# Mutating a nanobody against a Saccharibacter ABM domain

The surface this nanobody covered in its modelled complex was part helix and part strand, with exposed hydrophobic side chains lying beside polar and acidic ones. It belonged to an ABM domain-containing protein from Saccharibacter, of which our sequence may be just one domain. Every structure and effect here was computed, and none was confirmed by experiment.

The target: MTEAAGVTAIVTFPESRHDEGLSLFQRHLPMLRAYDGCRRFVVSHDIRARGVFTIHEEWVSEAHLDVHLKDKAITAIFAEIDALGGQITNIFTKEVHAS

The starting nanobody: QVQLVESGGGLVQAGGSLRLSCAASGYTSSIATMGWFRQAPGKEREGVAAMNVRFEVVLYADSVKGRFTISRDKGKNTVYLQMDSLKPEDTATYYCAAIRNFISLHNYDQWGQGTQVTVSS

Numbering runs sequentially along each chain, without an antibody scheme. From the binder's CDR2, F55, V57 and L59 lay across target L69, F78, A79, D82 and F92. In CDR3, F102 reached from the target's helices to its strands, with I103 also against target F78, while binder S104, L105 and H106 hydrogen-bonded to target D82.

At each step we compared a mutated binder with the baseline, the best design up to then.

## Step 1: V58T

V58T was predicted to leave binding about the same. This CDR2 valine only grazed target T75, as did the threonine. The two have nearly the same shape, and the new hydroxyl apparently mattered little at the rim. The baseline kept valine.

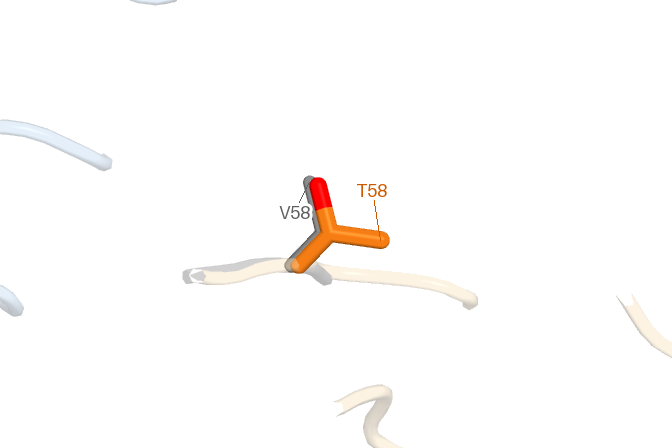
V58T, with no target residue near enough to draw; close-ups show the old side chain in gray, the new in orange and target residues in blue. Dashes in these pictures mark polar contacts in a single prediction; a bond that most other predictions lack is treated as absent in the text.

## Step 2: V57L+F102L+H106Y

Together, these mutations were predicted to impair binding severely, and we dropped them. Binder V57 had rested on target L69 and F78, F102 had spanned L69, F78, I88, N90 and F92, and H106 had hydrogen-bonded to D82. The variant could not be placed reliably. Losing the central aromatic ring may have hurt, but so may either of the other changes.

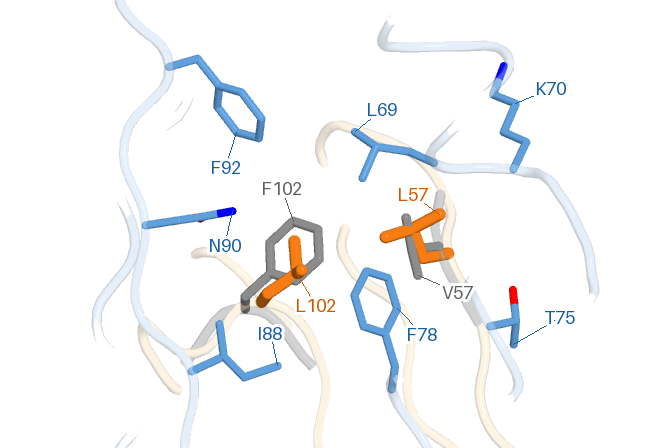
F102L and V57L among target residues including L69, F78, I88 and F92.

## Step 3: L59Y+L105F

A large loss of binding was predicted for L59Y+L105F, so the baseline stood. Binder L59 had leaned on target F78, A79 and D82, while L105 had bonded to D82 through its backbone. With both leucines turned into bulkier aromatics, no dependable complex emerged, and this step could not separate their effects.

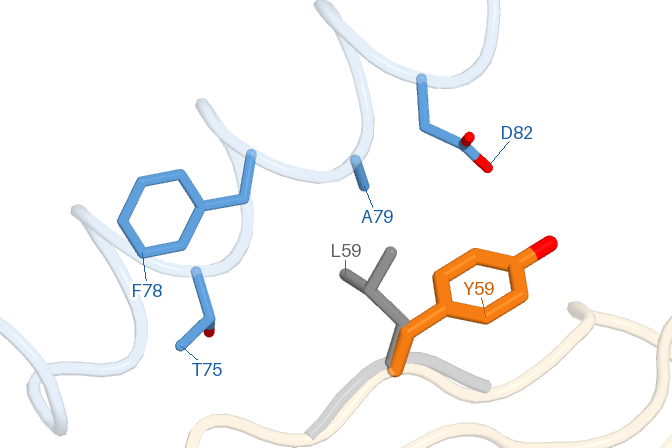
L59Y, laid onto the earlier design's pose, near target T75, F78, A79 and D82.

## Step 4: L59Y

On its own, L59Y was predicted to impair binding drastically and was rejected. The binder's position again became uncertain. A rigid tyrosine ring probably fitted poorly where leucine had met the helical surface around target A79. This mutation was enough to account for the previous result, leaving L105F unjudged.

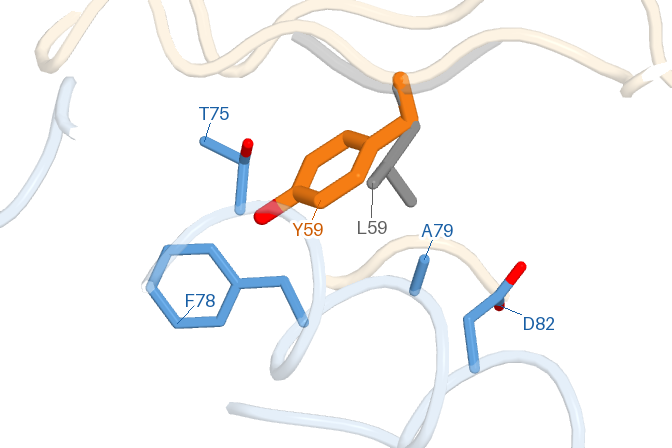
L59Y, superposed on the earlier design's pose, beside target F78, A79 and D82.

## Step 5: S29F+V58T

Predicted binding hardly moved with S29F+V58T, and neither was kept. Binder position 29, in CDR1, made no lasting contact as serine or phenylalanine, and position 58 still just brushed target T75. The added hydrophobic ring seemed to have nothing to bury itself against.

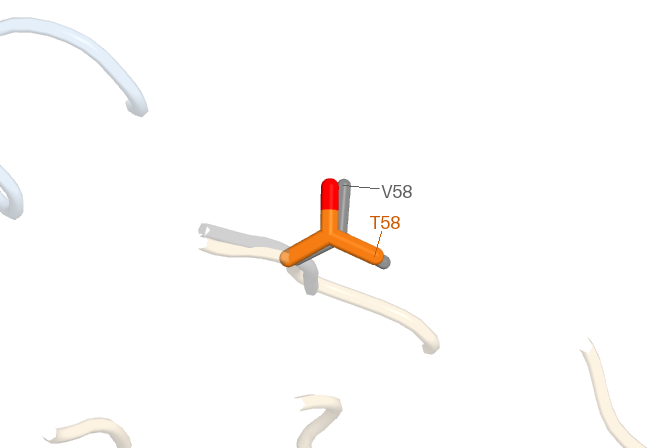
V58T, with no target residue close enough to appear.

## Step 6: T28I

T28I was predicted to make no real difference to binding. Neither the threonine nor the more hydrophobic isoleucine engaged the target consistently, suggesting again that this part of CDR1 lay outside the interface. We stayed with the starting design.

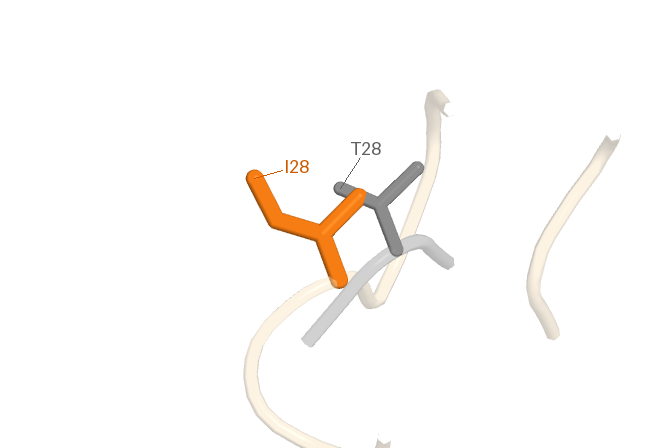
T28I, with no target residue within drawing range.

## Step 7: F55I+F102Y

This pair was predicted to impair binding sharply and was set aside. Binder F55 had covered target L69 and F92, which F102 also touched, and the variant had no trustworthy placement. Isoleucine removed one ring, while tyrosine put a hydroxyl on the other, in largely hydrophobic surroundings. Either could have unsettled the fit.

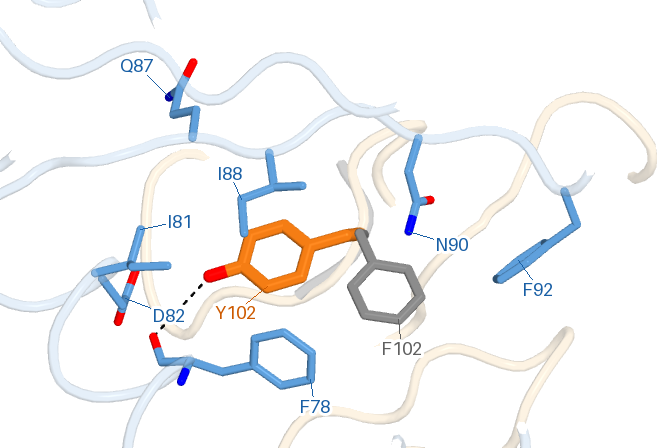
F102Y with nearby target residues including F78, I88, N90 and F92.

## Step 8: V57P+N101S+S104R

The prediction for V57P+N101S+S104R was that binding would be badly impaired, and the baseline held. Binder V57 had met target L69 and F78, N101 had skimmed Q87, I88 and T89, and S104 had hydrogen-bonded to D82. No reliable arrangement replaced these contacts. Arginine can pair with aspartate but needs much more room than serine, and proline constrains the backbone, so the cause remained open.

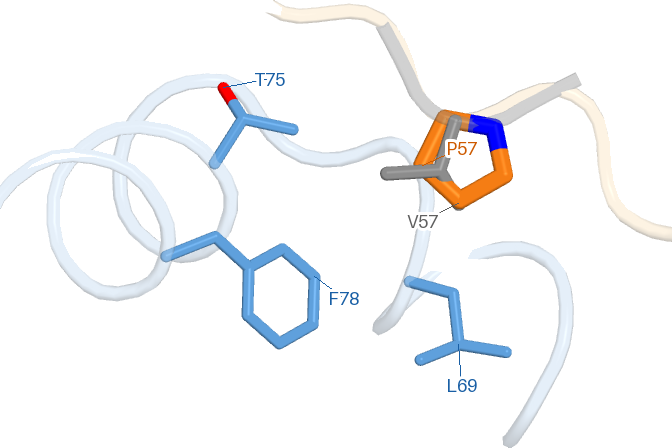
V57P, laid onto the earlier design's pose, near target L69, T75 and F78.

## Step 9: F55L+F102Y+S104T

These mutations, too, were predicted to impair binding greatly and went no further. Each looked conservative, yet together they altered the binder's contacts with target L69 and F92, its central ring, and a hydrogen-bond partner of target D82. The modelled docking became unreliable. Sharing F102Y with step 7 made that mutation a suspect, though it never appeared alone.

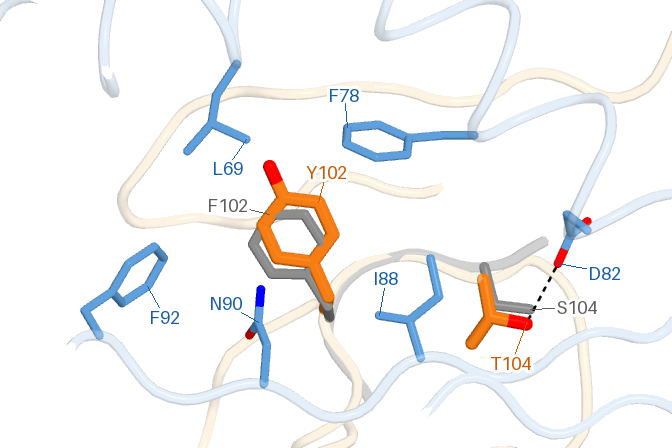
F102Y and S104T near target residues including F78, D82, I88 and F92.

## Step 10: N101E+S104W+L105G

Predicted binding fell steeply with N101E+S104W+L105G, which we discarded. Binder N101 had lightly touched the target strand at Q87 to T89, and S104 and L105 had held target D82. The variant found no convincing position. A new negative charge, a bulky tryptophan and a flexible glycine could each have disturbed this short stretch of CDR3.

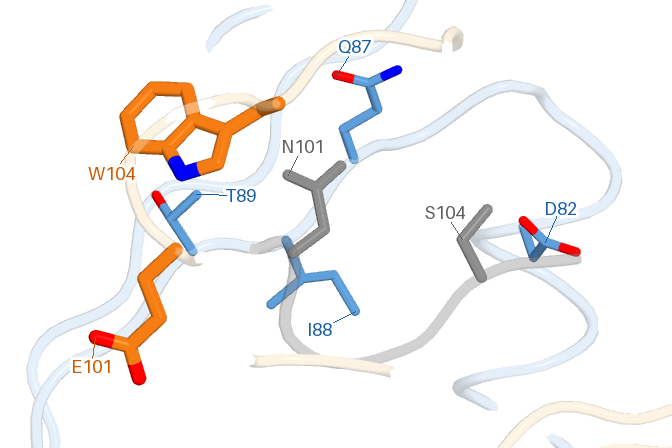
S104W and N101E, laid onto the earlier design's pose, with target D82, Q87, I88 and T89.

## Step 11: L59M

With L59M, binding was predicted to stay essentially unchanged. Methionine lay against target F78, A79 and D82 just as leucine had. Unlike tyrosine, it is slim and flexible, which probably let it follow the same surface. With no clear gain, the baseline retained leucine.

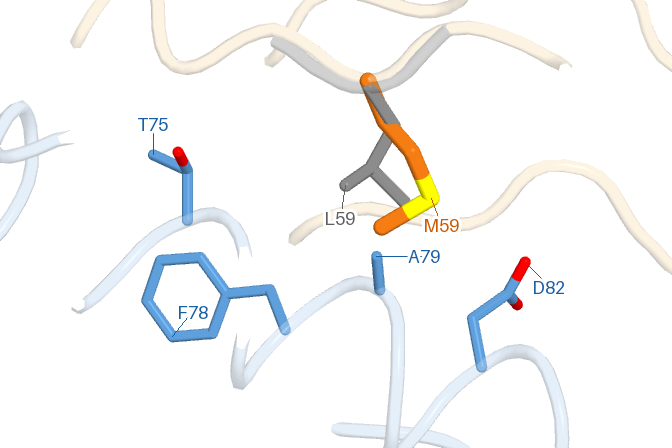
L59M beside target T75, F78, A79 and D82.

## Step 12: V57I

V57I was predicted to impair binding, so valine stayed. Both side chains touched target L69 and F78, and the contacts alone did not explain the loss. One reading was that valine already filled the space, leaving little room for an extra carbon.

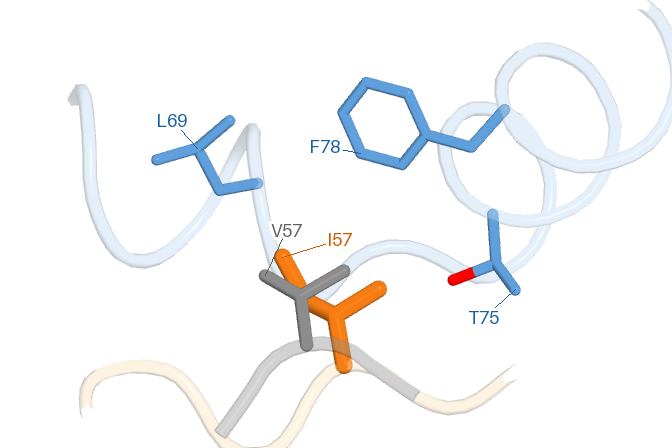
V57I with target L69, T75 and F78.

## Step 13: T28I+L59M+N101L

This combination was predicted to improve binding and became the baseline. Binder I28 stayed clear of the target, and M59 kept the leucine's partners. Where N101 had only skimmed the strand, L101 settled against target Q87, although binder F102 lost its contact with target F92.

Since T28I and L59M had each been neutral, N101L was the likeliest contributor, perhaps through nonpolar contact with the glutamine's carbon chain. It was not tested alone, however.

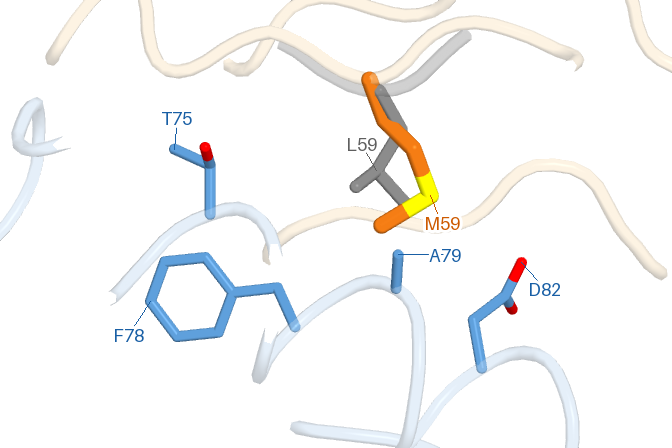
L59M against target F78, A79 and D82, with T75 nearby.

## Step 14: F55Q+R100N

Binding was predicted to improve with F55Q+R100N, and both were carried forward. Binder F55 had touched target L69 and F92, whereas glutamine here kept only F92. In CDR3, R100 had lacked a steady partner, and asparagine just reached target T89. These modest shifts did not explain the gain or assign it to either mutation, but a ring at position 55 was evidently dispensable in this setting.

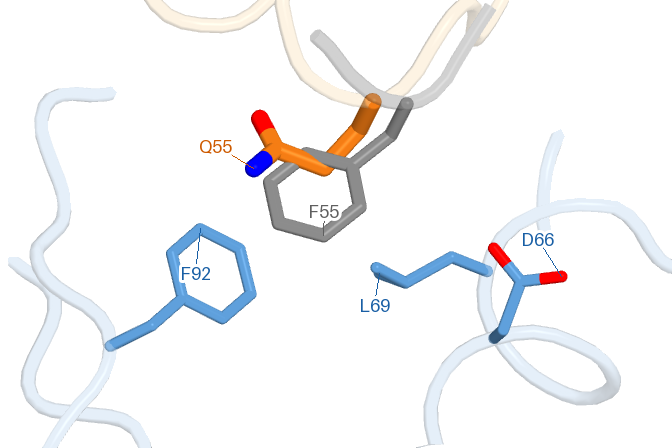
F55Q near target D66, L69 and F92.

## Step 15: I99T

I99T was predicted to improve binding and joined the baseline. Neither residue at this CDR3 position made a persistent target contact, so the interface offered no direct explanation. The smaller, more polar threonine may have helped the loop take its bound shape. In this new baseline, binder Q55 touched target L69 as well as F92, and F102 was back against F92.

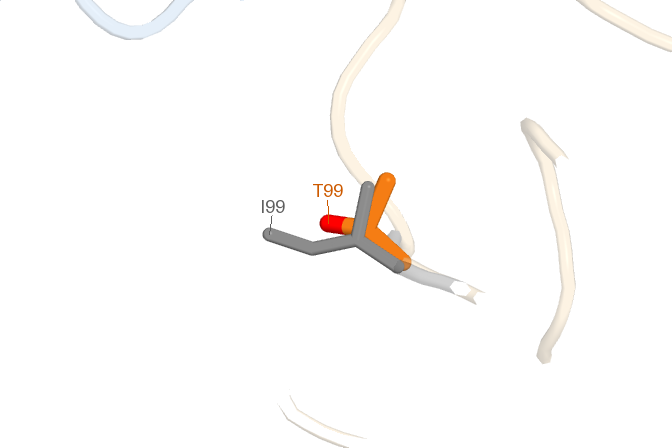
I99T, with no target residue near enough to be shown.

## Step 16: L101R

For L101R, the prediction was impaired binding, and the baseline kept leucine. Arginine still lay against target Q87, so the partner had not changed. A long, charged side chain probably suited that spot less well than a compact nonpolar one.

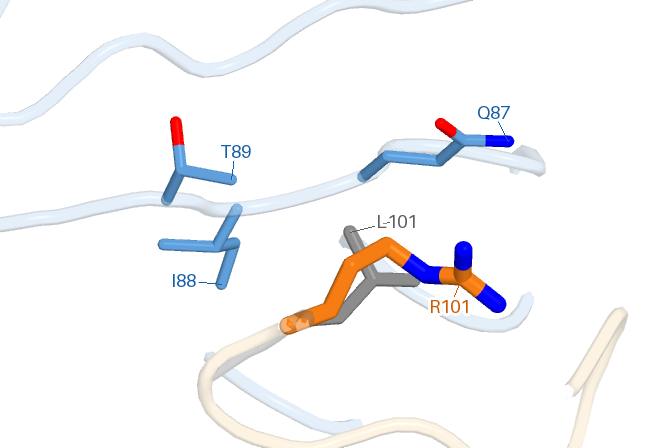
L101R alongside target Q87, I88 and T89.

## Step 17: Q55F+L101N+H106S

Q55F+L101N+H106S was predicted to impair binding heavily and was not adopted. Binder F55 met target L69 and F92 as glutamine had. N101 kept target Q87 and added a hydrogen bond to the backbone of I88, while S106 preserved the bond to D82.

The contacts thus gave little warning, and an extra hydrogen bond was no guarantee of a gain. Undoing parts of steps 13 and 14 may have been costly, but losing the histidine could also have mattered.

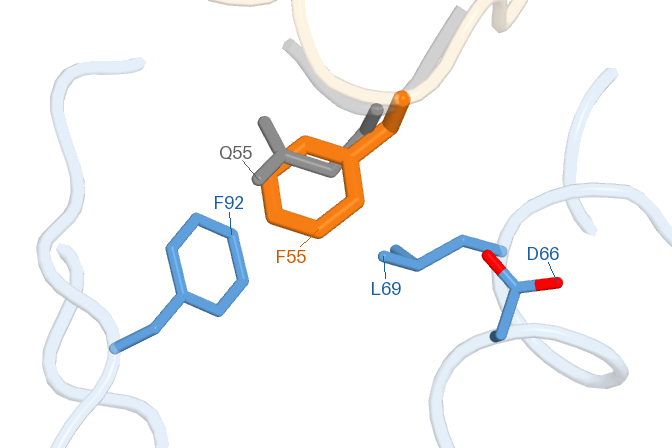
Q55F with target D66, L69 and F92.

## Step 18: M59Y+F102T+I103Y

These mutations were predicted to impair binding profoundly, leaving the baseline in place. Binder M59, F102 and I103 had all converged on target F78, and F102 had also formed a backbone hydrogen bond with target I88. The variant could not be docked with any certainty. Tyrosine at 59 had already been damaging alone, and threonine could hardly have covered the surface that F102 did, though the individual effects were unresolved.

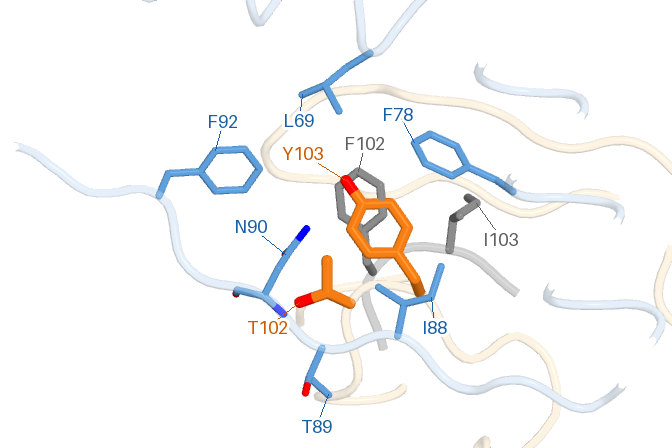
F102T and I103Y, laid onto the earlier design's pose, near target residues including F78, I88, N90 and F92.

## The resulting design

The best design was the baseline from step 15, carrying T28I+F55Q+L59M+I99T+R100N+N101L. Its interface was modelled with confidence, and its predicted binding was far better than at the start.

Its sequence: QVQLVESGGGLVQAGGSLRLSCAASGYISSIATMGWFRQAPGKEREGVAAMNVRQEVVMYADSVKGRFTISRDKGKNTVYLQMDSLKPEDTATYYCAATNLFISLHNYDQWGQGTQVTVSS

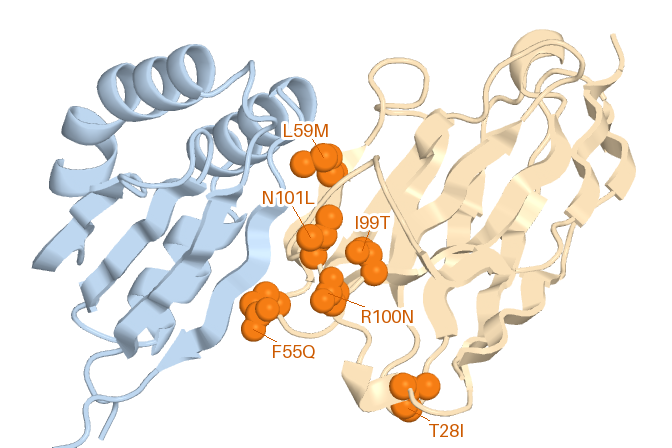
The whole final complex, with the target in pale blue, the binder in pale orange and side chains that differ from the start as orange spheres.

## What this target wanted from a binder

The predictions favored a hydrophobic core around target F78, formed by binder positions 57, 59, 102 and 103. Position 57 preferred valine to the larger isoleucine, and 59 accepted leucine or methionine but not tyrosine. F102, alongside I103, bridged to the target's strands and bonded to the backbone of I88. Every variant replacing F102 fared far worse, though always with other mutations present.

Target D82 was held by hydrogen bonds from binder S104, H106 and the backbone of L105, and no variant altering that stretch helped. At the edges, the predictions favored leucine over arginine at 101, against target Q87, and glutamine at 55, over target L69 and F92, when introduced with N100. Threonine at 99 helped without any steady contact, while the changes at 28, 29 and 58 did little.

Overall, the predictions favored keeping the core and the partners of target D82, refining the residues around them, and avoiding extra bulk at binder 57, tyrosine at 59 and arginine at 101.